The surface this nanobody covers on its target, a DUF433 domain-containing protein from Anaerolineae, combines helices and loops, with exposed hydrophobic side chains among charged ones.

The target sequence is: MADQPLTLDLTKYIEKRHFGERPHIRGRRIPVALIADARHKQALDITELMEAYTLTEAEVLAALLYYAENQAEIDRYERAYADASTEDWVAHGDDSFLLR

The starting nanobody is: QVQLVESGGGLVQAGDSLRLSCAASGRTSVYYVSGWFRQALGKEREFVAVIESYRGSTYYTDSVKGRFTISRDNAKNTVYLQMNSLKPEDTAVYYCARTENYIDSWSELSTEADYWGQGTQVTVSS

Predicted structure:
Amino acid sequence: MADQPLTLDLTKYIEKRHFGERPHIRGRRIPVALIADARHKQALDITELMEAYTLTEAEVLAALLYYAENQAEIDRYERAYADASTEDWVAHGDDSFLLR
Amino acid sequence: QVQLVESGGGLVQAGDSLRLSCAASGRTSVYYVSGWFRQALGKEREFVAVIESYRGSTYYTDSVKGRFTISRDNAKNTVYLQMNSLKPEDTAVYYCARTENYIDSWSELSTEADYWGQGTQVTVSS
Repeated sequence: MADQPLTLDLTKYIEKRHFGERPHIRGRRIPVALIADARHKQALDITELMEAYTLTEAEVLAALLYYAENQAEIDRYERAYADASTEDWVAHGDDSFLLR
Repeated sequence: QVQLVESGGGLVQAGDSLRLSCAASGRTSVYYVSGWFRQALGKEREFVAVIESYRGSTYYTDSVKGRFTISRDNAKNTVYLQMNSLKPEDTAVYYCARTENYIDSWSELSTEADYWGQGTQVTVSS
């Protein structure tokens, strides 16, 4: 007897529309990489992420799952963006928040 | 819905200082990008300064670097522009703008801002 596969359609929560290949929350301009950095490097918990970015729990969890499943790809795109960026933020010394 | 209210404008002499405030009210996000624009009579609105709430990164237009400082007080949901060594050329209506979305570049704020204040007049006499 074959089991039915369990599926979750992350395109309900995640899209690539406003930042080239860099994924973000659908309908918002909040990159998955920003949420992942806040979770992993700044140690915000799920509730804090929801409040910080005004996101639903499902949106936060989808972003973190997407990052976990696609970390190498996302980190590669964030590094490529940082290397190509012409932004000049005065207090910055790091154009890629994922490389900190 | 967020509302922005500027305050702190006025008439001053060249060389004086002023501090502008942009108070955000309503349901606000901890993450935001906020900045100041100004529009002198007969001119296009121009970028002045921007701050990003997450890391506190800032950027300034060249004509105000070293004289103006943008800062934030997240507990009060307020962004400030400290304007020192004011010049007649700084005379303008100053507007604050805010987005709760990420932007790649400071130059995107003018098109990506979700909220704008009504403006506060700064007049610098010689």

Both chains are numbered sequentially, without an antibody numbering scheme. All structures and outcomes here come from comparing computer predictions, not from measurements. Each mutant is built from and judged against the incumbent, the best design so far, and every replacement is in the nanobody.

What does R55F do in CDR2, where Arg55 forms a salt bridge with the target's Asp37 but lies against its like-charged Arg100? The mutant ranks lower and cannot be placed confidently. The salt bridge is probably worth more than relief from the repulsion.

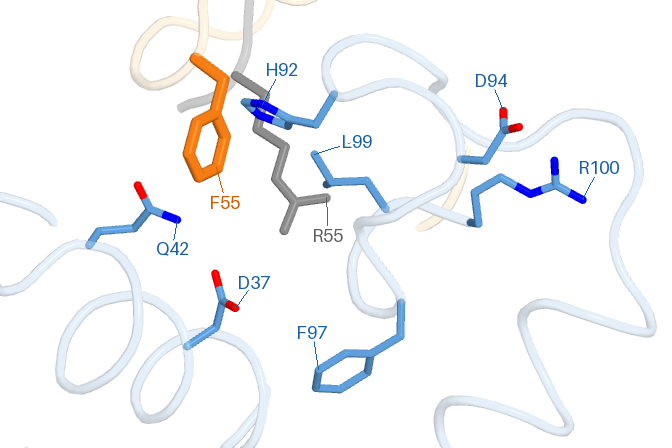
R55F is shown near target Asp37 and Arg100, with the old side chain gray, the new one orange and target residues blue. Dashes in these pictures mark polar contacts in a single prediction; the text follows the consensus of the predictions, so the two can differ.

What about N101D with W106I in CDR3, where Asn101 hydrogen-bonds to the target's Arg28 and Arg29 backbone, and Trp106 grazes its Trp89? Predicted affinity increases, and this mutant becomes the incumbent. Asp101 forms a salt bridge with Arg28, Ile106 packs and makes a backbone hydrogen bond with target Asp95, and the nanobody's Glu108 pairs with Arg29. Added negative charge plausibly suits these arginines, though either replacement could be responsible.

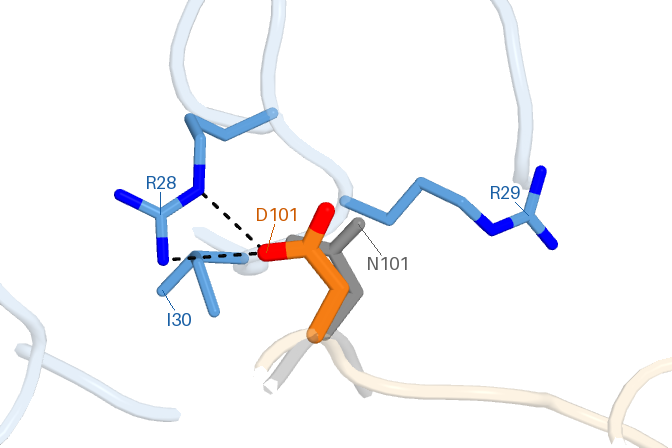
N101D is shown beside target Arg28 and Arg29.

How does Y59W fare, given that CDR2's Tyr59 hydrogen-bonds to the target's Gly93 backbone and rests on its Asp94? It underperforms in silico, with no reliable pose. Tryptophan lacks the hydroxyl and may be too bulky for this loop.

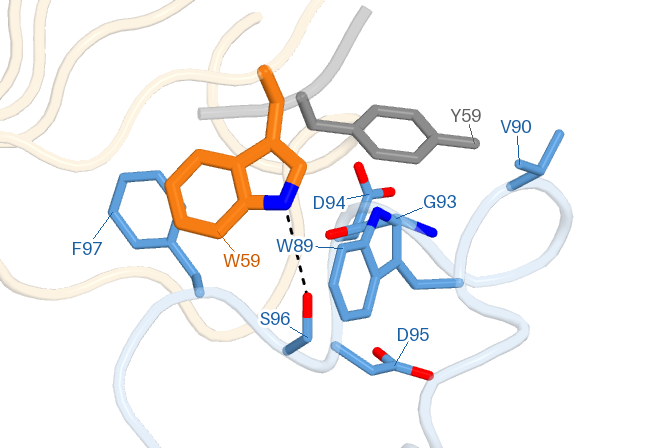
Y59W is shown near target Gly93 and Asp94.

What follows from Y54S with S105T? CDR2's Tyr54 lies on the target's Leu34, Ala38 and Gln42 and hydrogen-bonds to Asp37 and the Ala38 backbone, while CDR3's Ser105 brushes target residues 95 to 97. The pair is predicted to be deleterious, and the pose is uncertain. Losing the ring that covers this helix is the likelier cause.

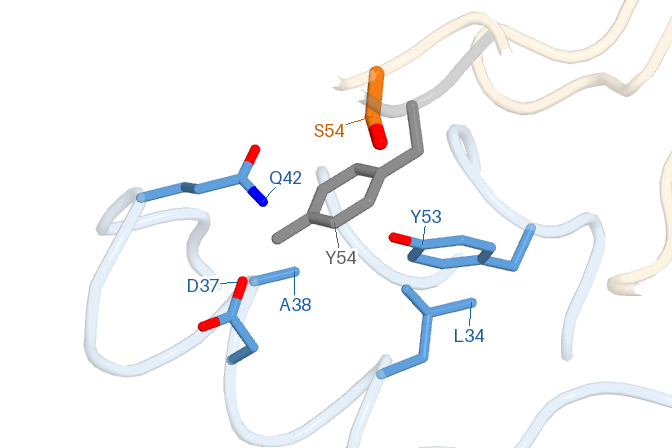
Y54S is shown with target Leu34, Asp37, Ala38 and Gln42.

What happens with S57Y and Y102R? CDR2's Ser57 touches the target's Trp89, while CDR3's Tyr102 sits against its Phe19, Pro31 and Leu99 and bonds backbone to backbone with Arg29. The mutant ranks lower, without a trustworthy pose. Arginine seems ill suited to a hydrophobic patch beside positive charges, although the larger residue at 57 could also interfere.

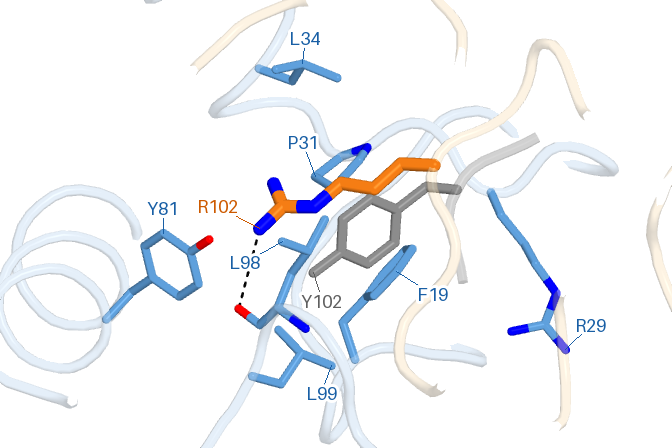
Y102R is shown among target Phe19, Arg29, Pro31 and Leu99.

What is the effect of D101E, which lengthens the acid lying against the target's Arg28 and Arg29? Predicted affinity decreases. Glu101 keeps the Arg28 salt bridge and hydrogen-bonds to the Arg29 backbone, but no longer packs against Arg28, and the nanobody's Ser29 loses its bond to target Thr54. With charge unchanged, the shorter side chain apparently fits better.

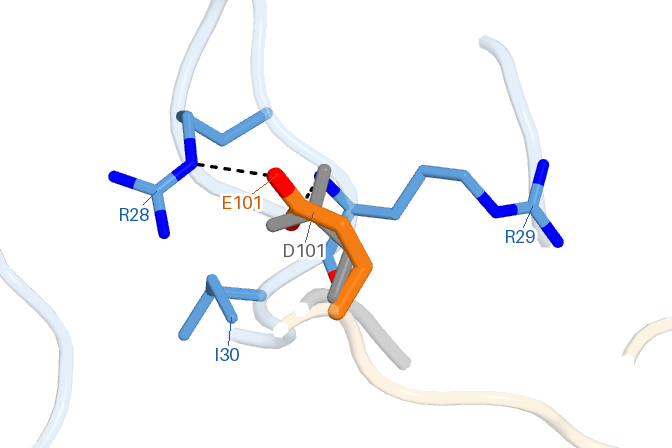
D101E is shown beside target Arg28 and Arg29.

How does Y31Q compare, when CDR1's Tyr31 nestles against the target's Leu34 and Tyr53 and shares a backbone hydrogen bond with its Ala52? It ranks below the incumbent and yields no dependable pose. A flexible, polar glutamine probably cannot cover this surface as a ring does.

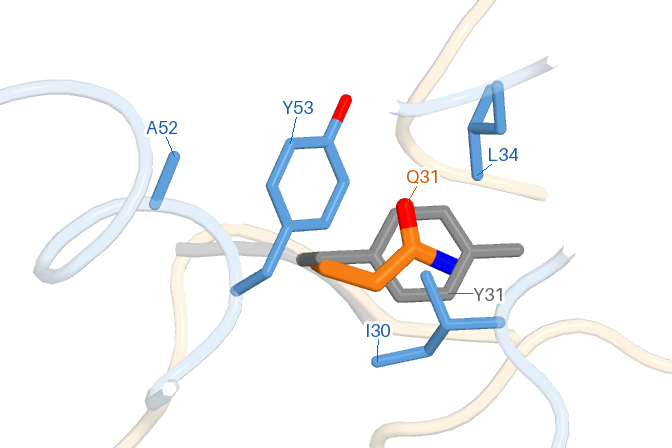
Y31Q is shown with target Leu34, Ala52 and Tyr53.

What comes of V30R with I103L, where CDR1's Val30 rests on the target's Ala52 and CDR3's Ile103 hardly reaches its Phe97? The mutant outperforms the incumbent in silico and succeeds it. Arg30 stays on Ala52 and forms a salt bridge with target Glu51, while the Leu103 backbone hydrogen-bonds to target Trp89. Either gain might outweigh the bond lost between the nanobody's Ser29 and Ala52.

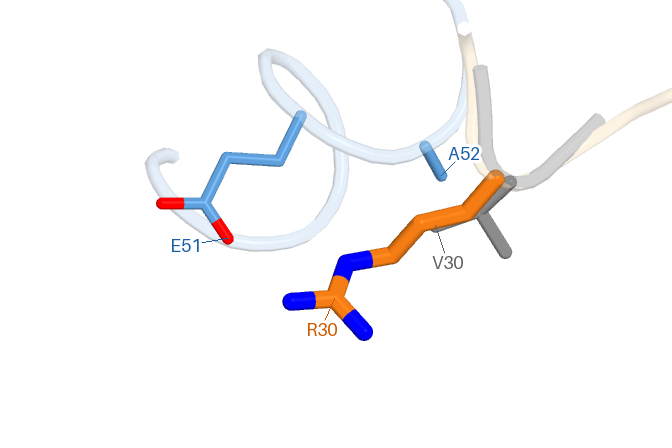
V30R is shown beside target Glu51 and Ala52.

And V50A with I106Y, when CDR2's Val50 has no consistent contact and Ile106 now lies on the target's Asp88 and Trp89? The pair is predicted to be beneficial and is carried forward. Ala50 makes no lasting contact either, while Tyr106 leans on Trp89. Contact between aromatic rings may help, but an indirect effect of Ala50 remains possible.

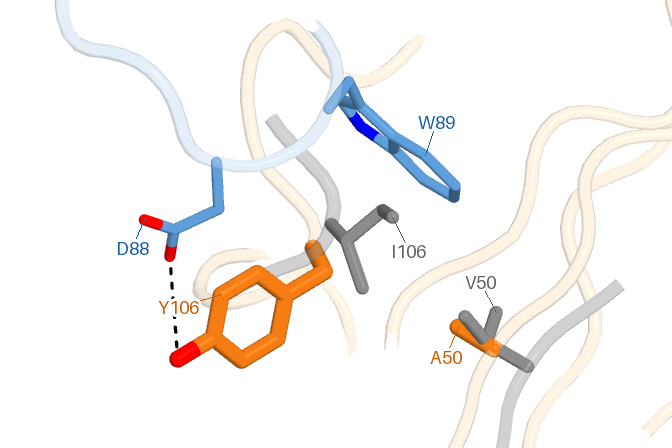
I106Y and V50A are shown with target Asp88 and Trp89.

What do Y31S and E52S do, with Tyr31 still on the target's Leu34 and Tyr53, and CDR2's Glu52 lacking a regular partner? The mutant ranks lower. In a shifted pose, Ser31 keeps Tyr53 and Ala52 but loses Leu34, Ser52 meets target Trp89, and the nanobody's Tyr54 loses its bond to Asp37. As with Y31Q, the missing ring is a plausible cause.

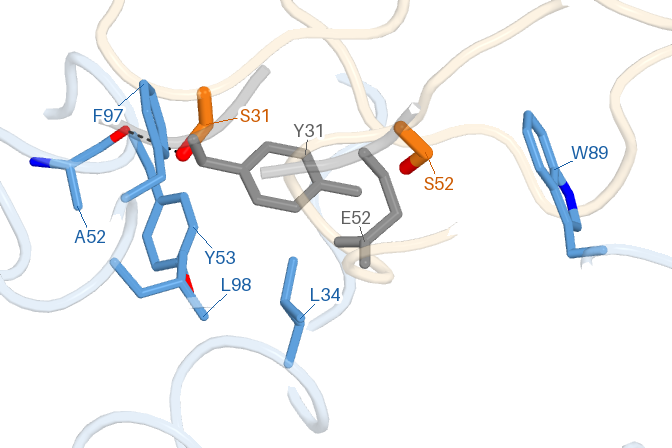
Y31S and E52S are shown with target Leu34, Ala52, Tyr53 and Trp89.

What about Y106F, which removes the hydroxyl from the ring lying on the target's Trp89? Predicted affinity increases greatly, making this the incumbent. The pose moves, and Phe106 packs against both Trp89 and Val90 and forms a backbone hydrogen bond with target Asp88. The nanobody's Glu52 also reaches Val90, and its Tyr54 reaches Phe97. A wholly nonpolar ring probably settles closer to this loop, having no hydroxyl that needs water or a bonding partner.

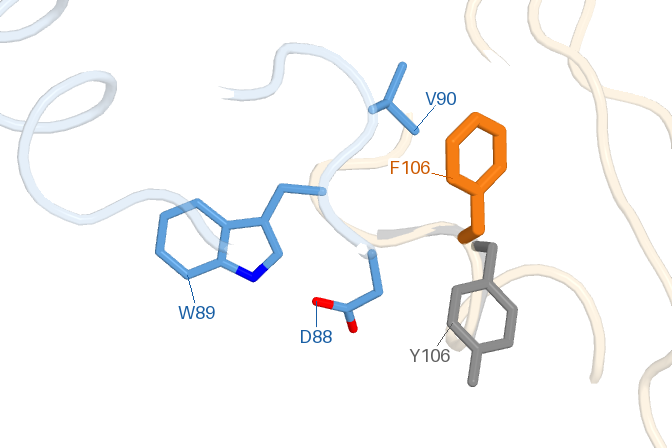
Y106F is shown with target Asp88, Trp89 and Val90.

How do L103I and S105F fare, where Leu103 skims the target's Val90 and Ser105 now hydrogen-bonds to its Asp88? The mutant ranks far lower. Ile103 just reaches target Leu98, while Phe105 gives up the hydrogen bond to lie on Trp89, Ser96 and Phe97. The pose shifts, undoing the new contacts of the nanobody's Glu52 and Tyr54. The added bulk may displace the target loop, though the reversal at 103 could contribute.

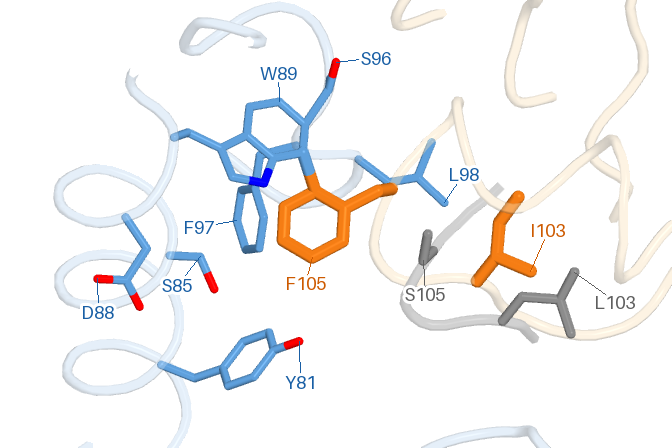
S105F and L103I are shown with target Asp88, Trp89, Phe97 and Leu98.

What results from R30Q with Y59R? By now Arg30 contacts the target's Ala52 without the Glu51 salt bridge, and Tyr59 lies on its Glu87 and Asp88. The pair is predicted to be strongly deleterious. Gln30 preserves the Ala52 contacts and Arg59 forms a salt bridge with Glu87, but the pose changes, and again Glu52 and Tyr54 leave target Val90 and Phe97. The ring's packing at 59 may matter more than a charge pair.

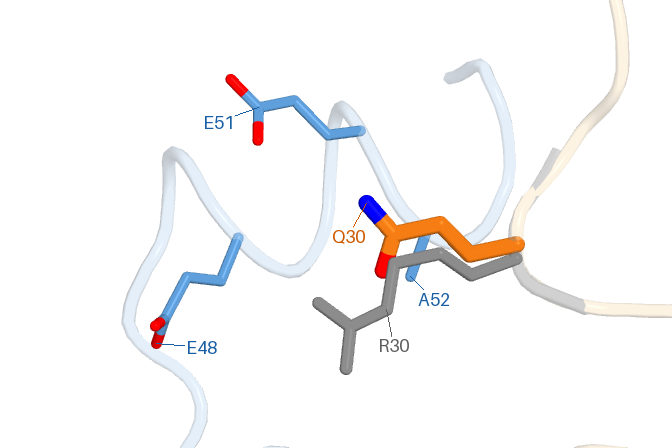
R30Q is shown near target Glu48, Glu51 and Ala52.

What about S29L with T99E, where CDR1's Ser29 hydrogen-bonds to the target's Thr54 and CDR3's Thr99 makes no stable contact? Predicted affinity decreases sharply, and no credible pose emerges. Leucine cannot make that side-chain bond, and Glu99 might disturb the base of CDR3, but the two effects cannot be separated.

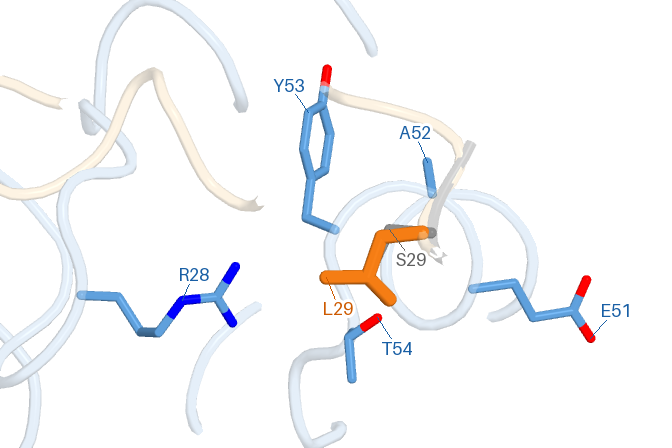
S29L, laid onto the earlier design's pose, is shown near target Ala52 and Thr54.

How does Y31Q fare alongside Y102N, with Tyr31 on the target's Leu34 and Tyr53, and Tyr102 now among its Phe19, Pro31, Val90 and Phe97? The mutant underperforms badly in silico. In an altered pose, Gln31 retains only Tyr53, while Asn102 holds Phe19 and Arg29 but loses Pro31, Val90 and Phe97. Polar amides seem poor substitutes for rings on these hydrophobic patches.

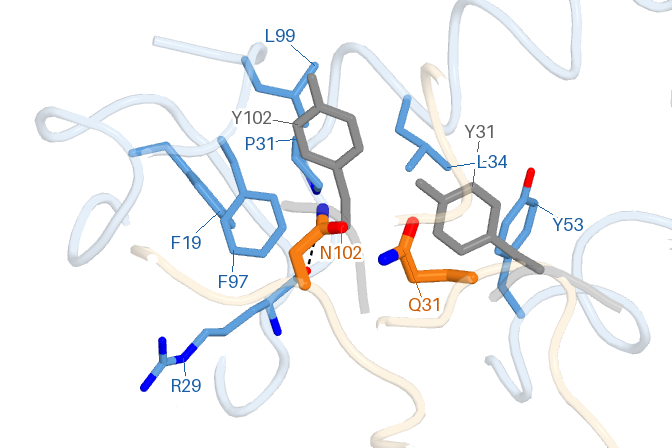
Y102N and Y31Q are shown with target Phe19, Pro31, Leu34, Tyr53 and Phe97.

What happens with E52A and D104Q? Glu52 touches the target's Val90, while CDR3's Asp104 forms a salt bridge with its Arg22, lies on Phe19 and Tyr81, and hydrogen-bonds through its backbone to Tyr81 and Val90. The mutant ranks well below the incumbent. The pose shifts, Ala52 of the nanobody meets target Ala91, and Gln104 keeps its packing but none of those bonds. The lost charge pair is a likely cause, though not isolated here.

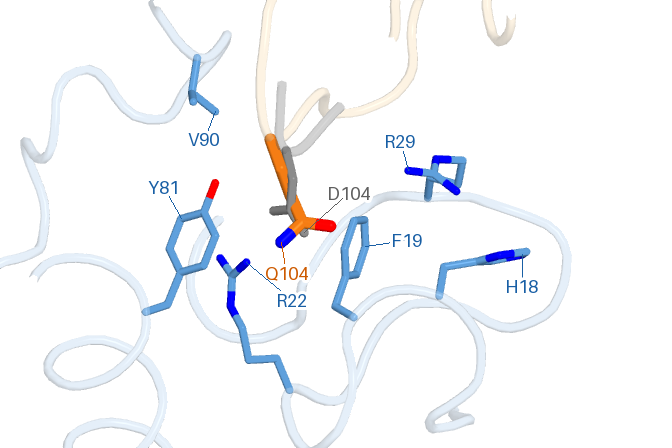
D104Q is shown with target Phe19, Arg22, Tyr81 and Val90.

What does E112N do in CDR3, where Glu112 forms a salt bridge with the target's Arg29? Predicted affinity decreases steeply. The shorter, neutral Asn112 scarcely reaches Arg29, and since little else changes, the salt bridge appears important.

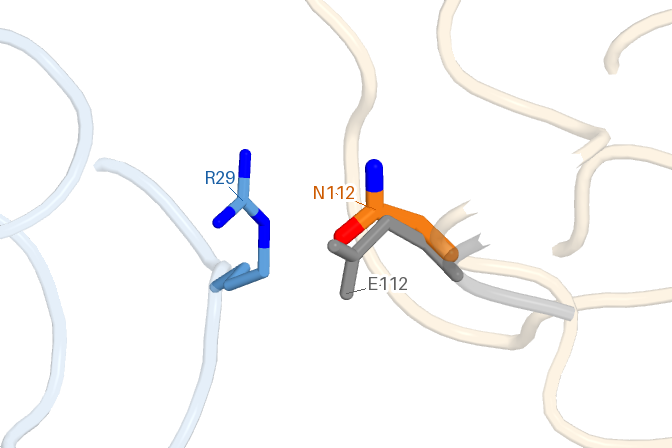
E112N is shown beside target Arg29.

The best design overall is the Y106F mutant, which differs from the start by V30R, V50A, N101D, I103L and W106F. It ranks far higher than the start and has a confidently predicted interface.

Its sequence is: QVQLVESGGGLVQAGDSLRLSCAASGRTSRYYVSGWFRQALGKEREFVAAIESYRGSTYYTDSVKGRFTISRDNAKNTVYLQMNSLKPEDTAVYYCARTEDYLDSFSELSTEADYWGQGTQVTVSS

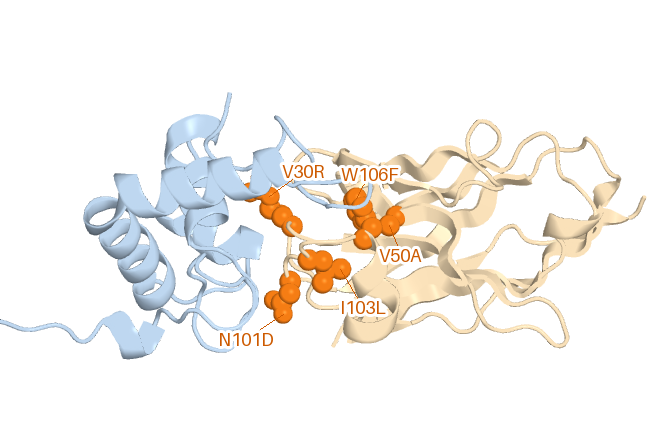
The final complex is shown with the target pale blue, the nanobody pale orange and side chains that differ from the start as orange spheres.

What does this target want from a binder? The predictions favor acids facing its arginines: Asp101 at Arg28, Glu112 at Arg29 and probably Asp104 at Arg22, along with the nanobody's Arg55 opposite target Asp37. They also favor aromatic rings: Tyr31 and Tyr54 around target Leu34, Tyr102 against Phe19 and Pro31, Tyr59 beside Glu87 and Asp88, and phenylalanine rather than tyrosine at 106, on Trp89 and Val90. Serine appears preferable at nanobody positions 29, 57 and 105, although that evidence comes only from paired replacements. The changes to avoid, by these predictions, are neutralizing the salt bridges, lengthening Asp101, enlarging Tyr59 and trading the rings for small polar or charged side chains.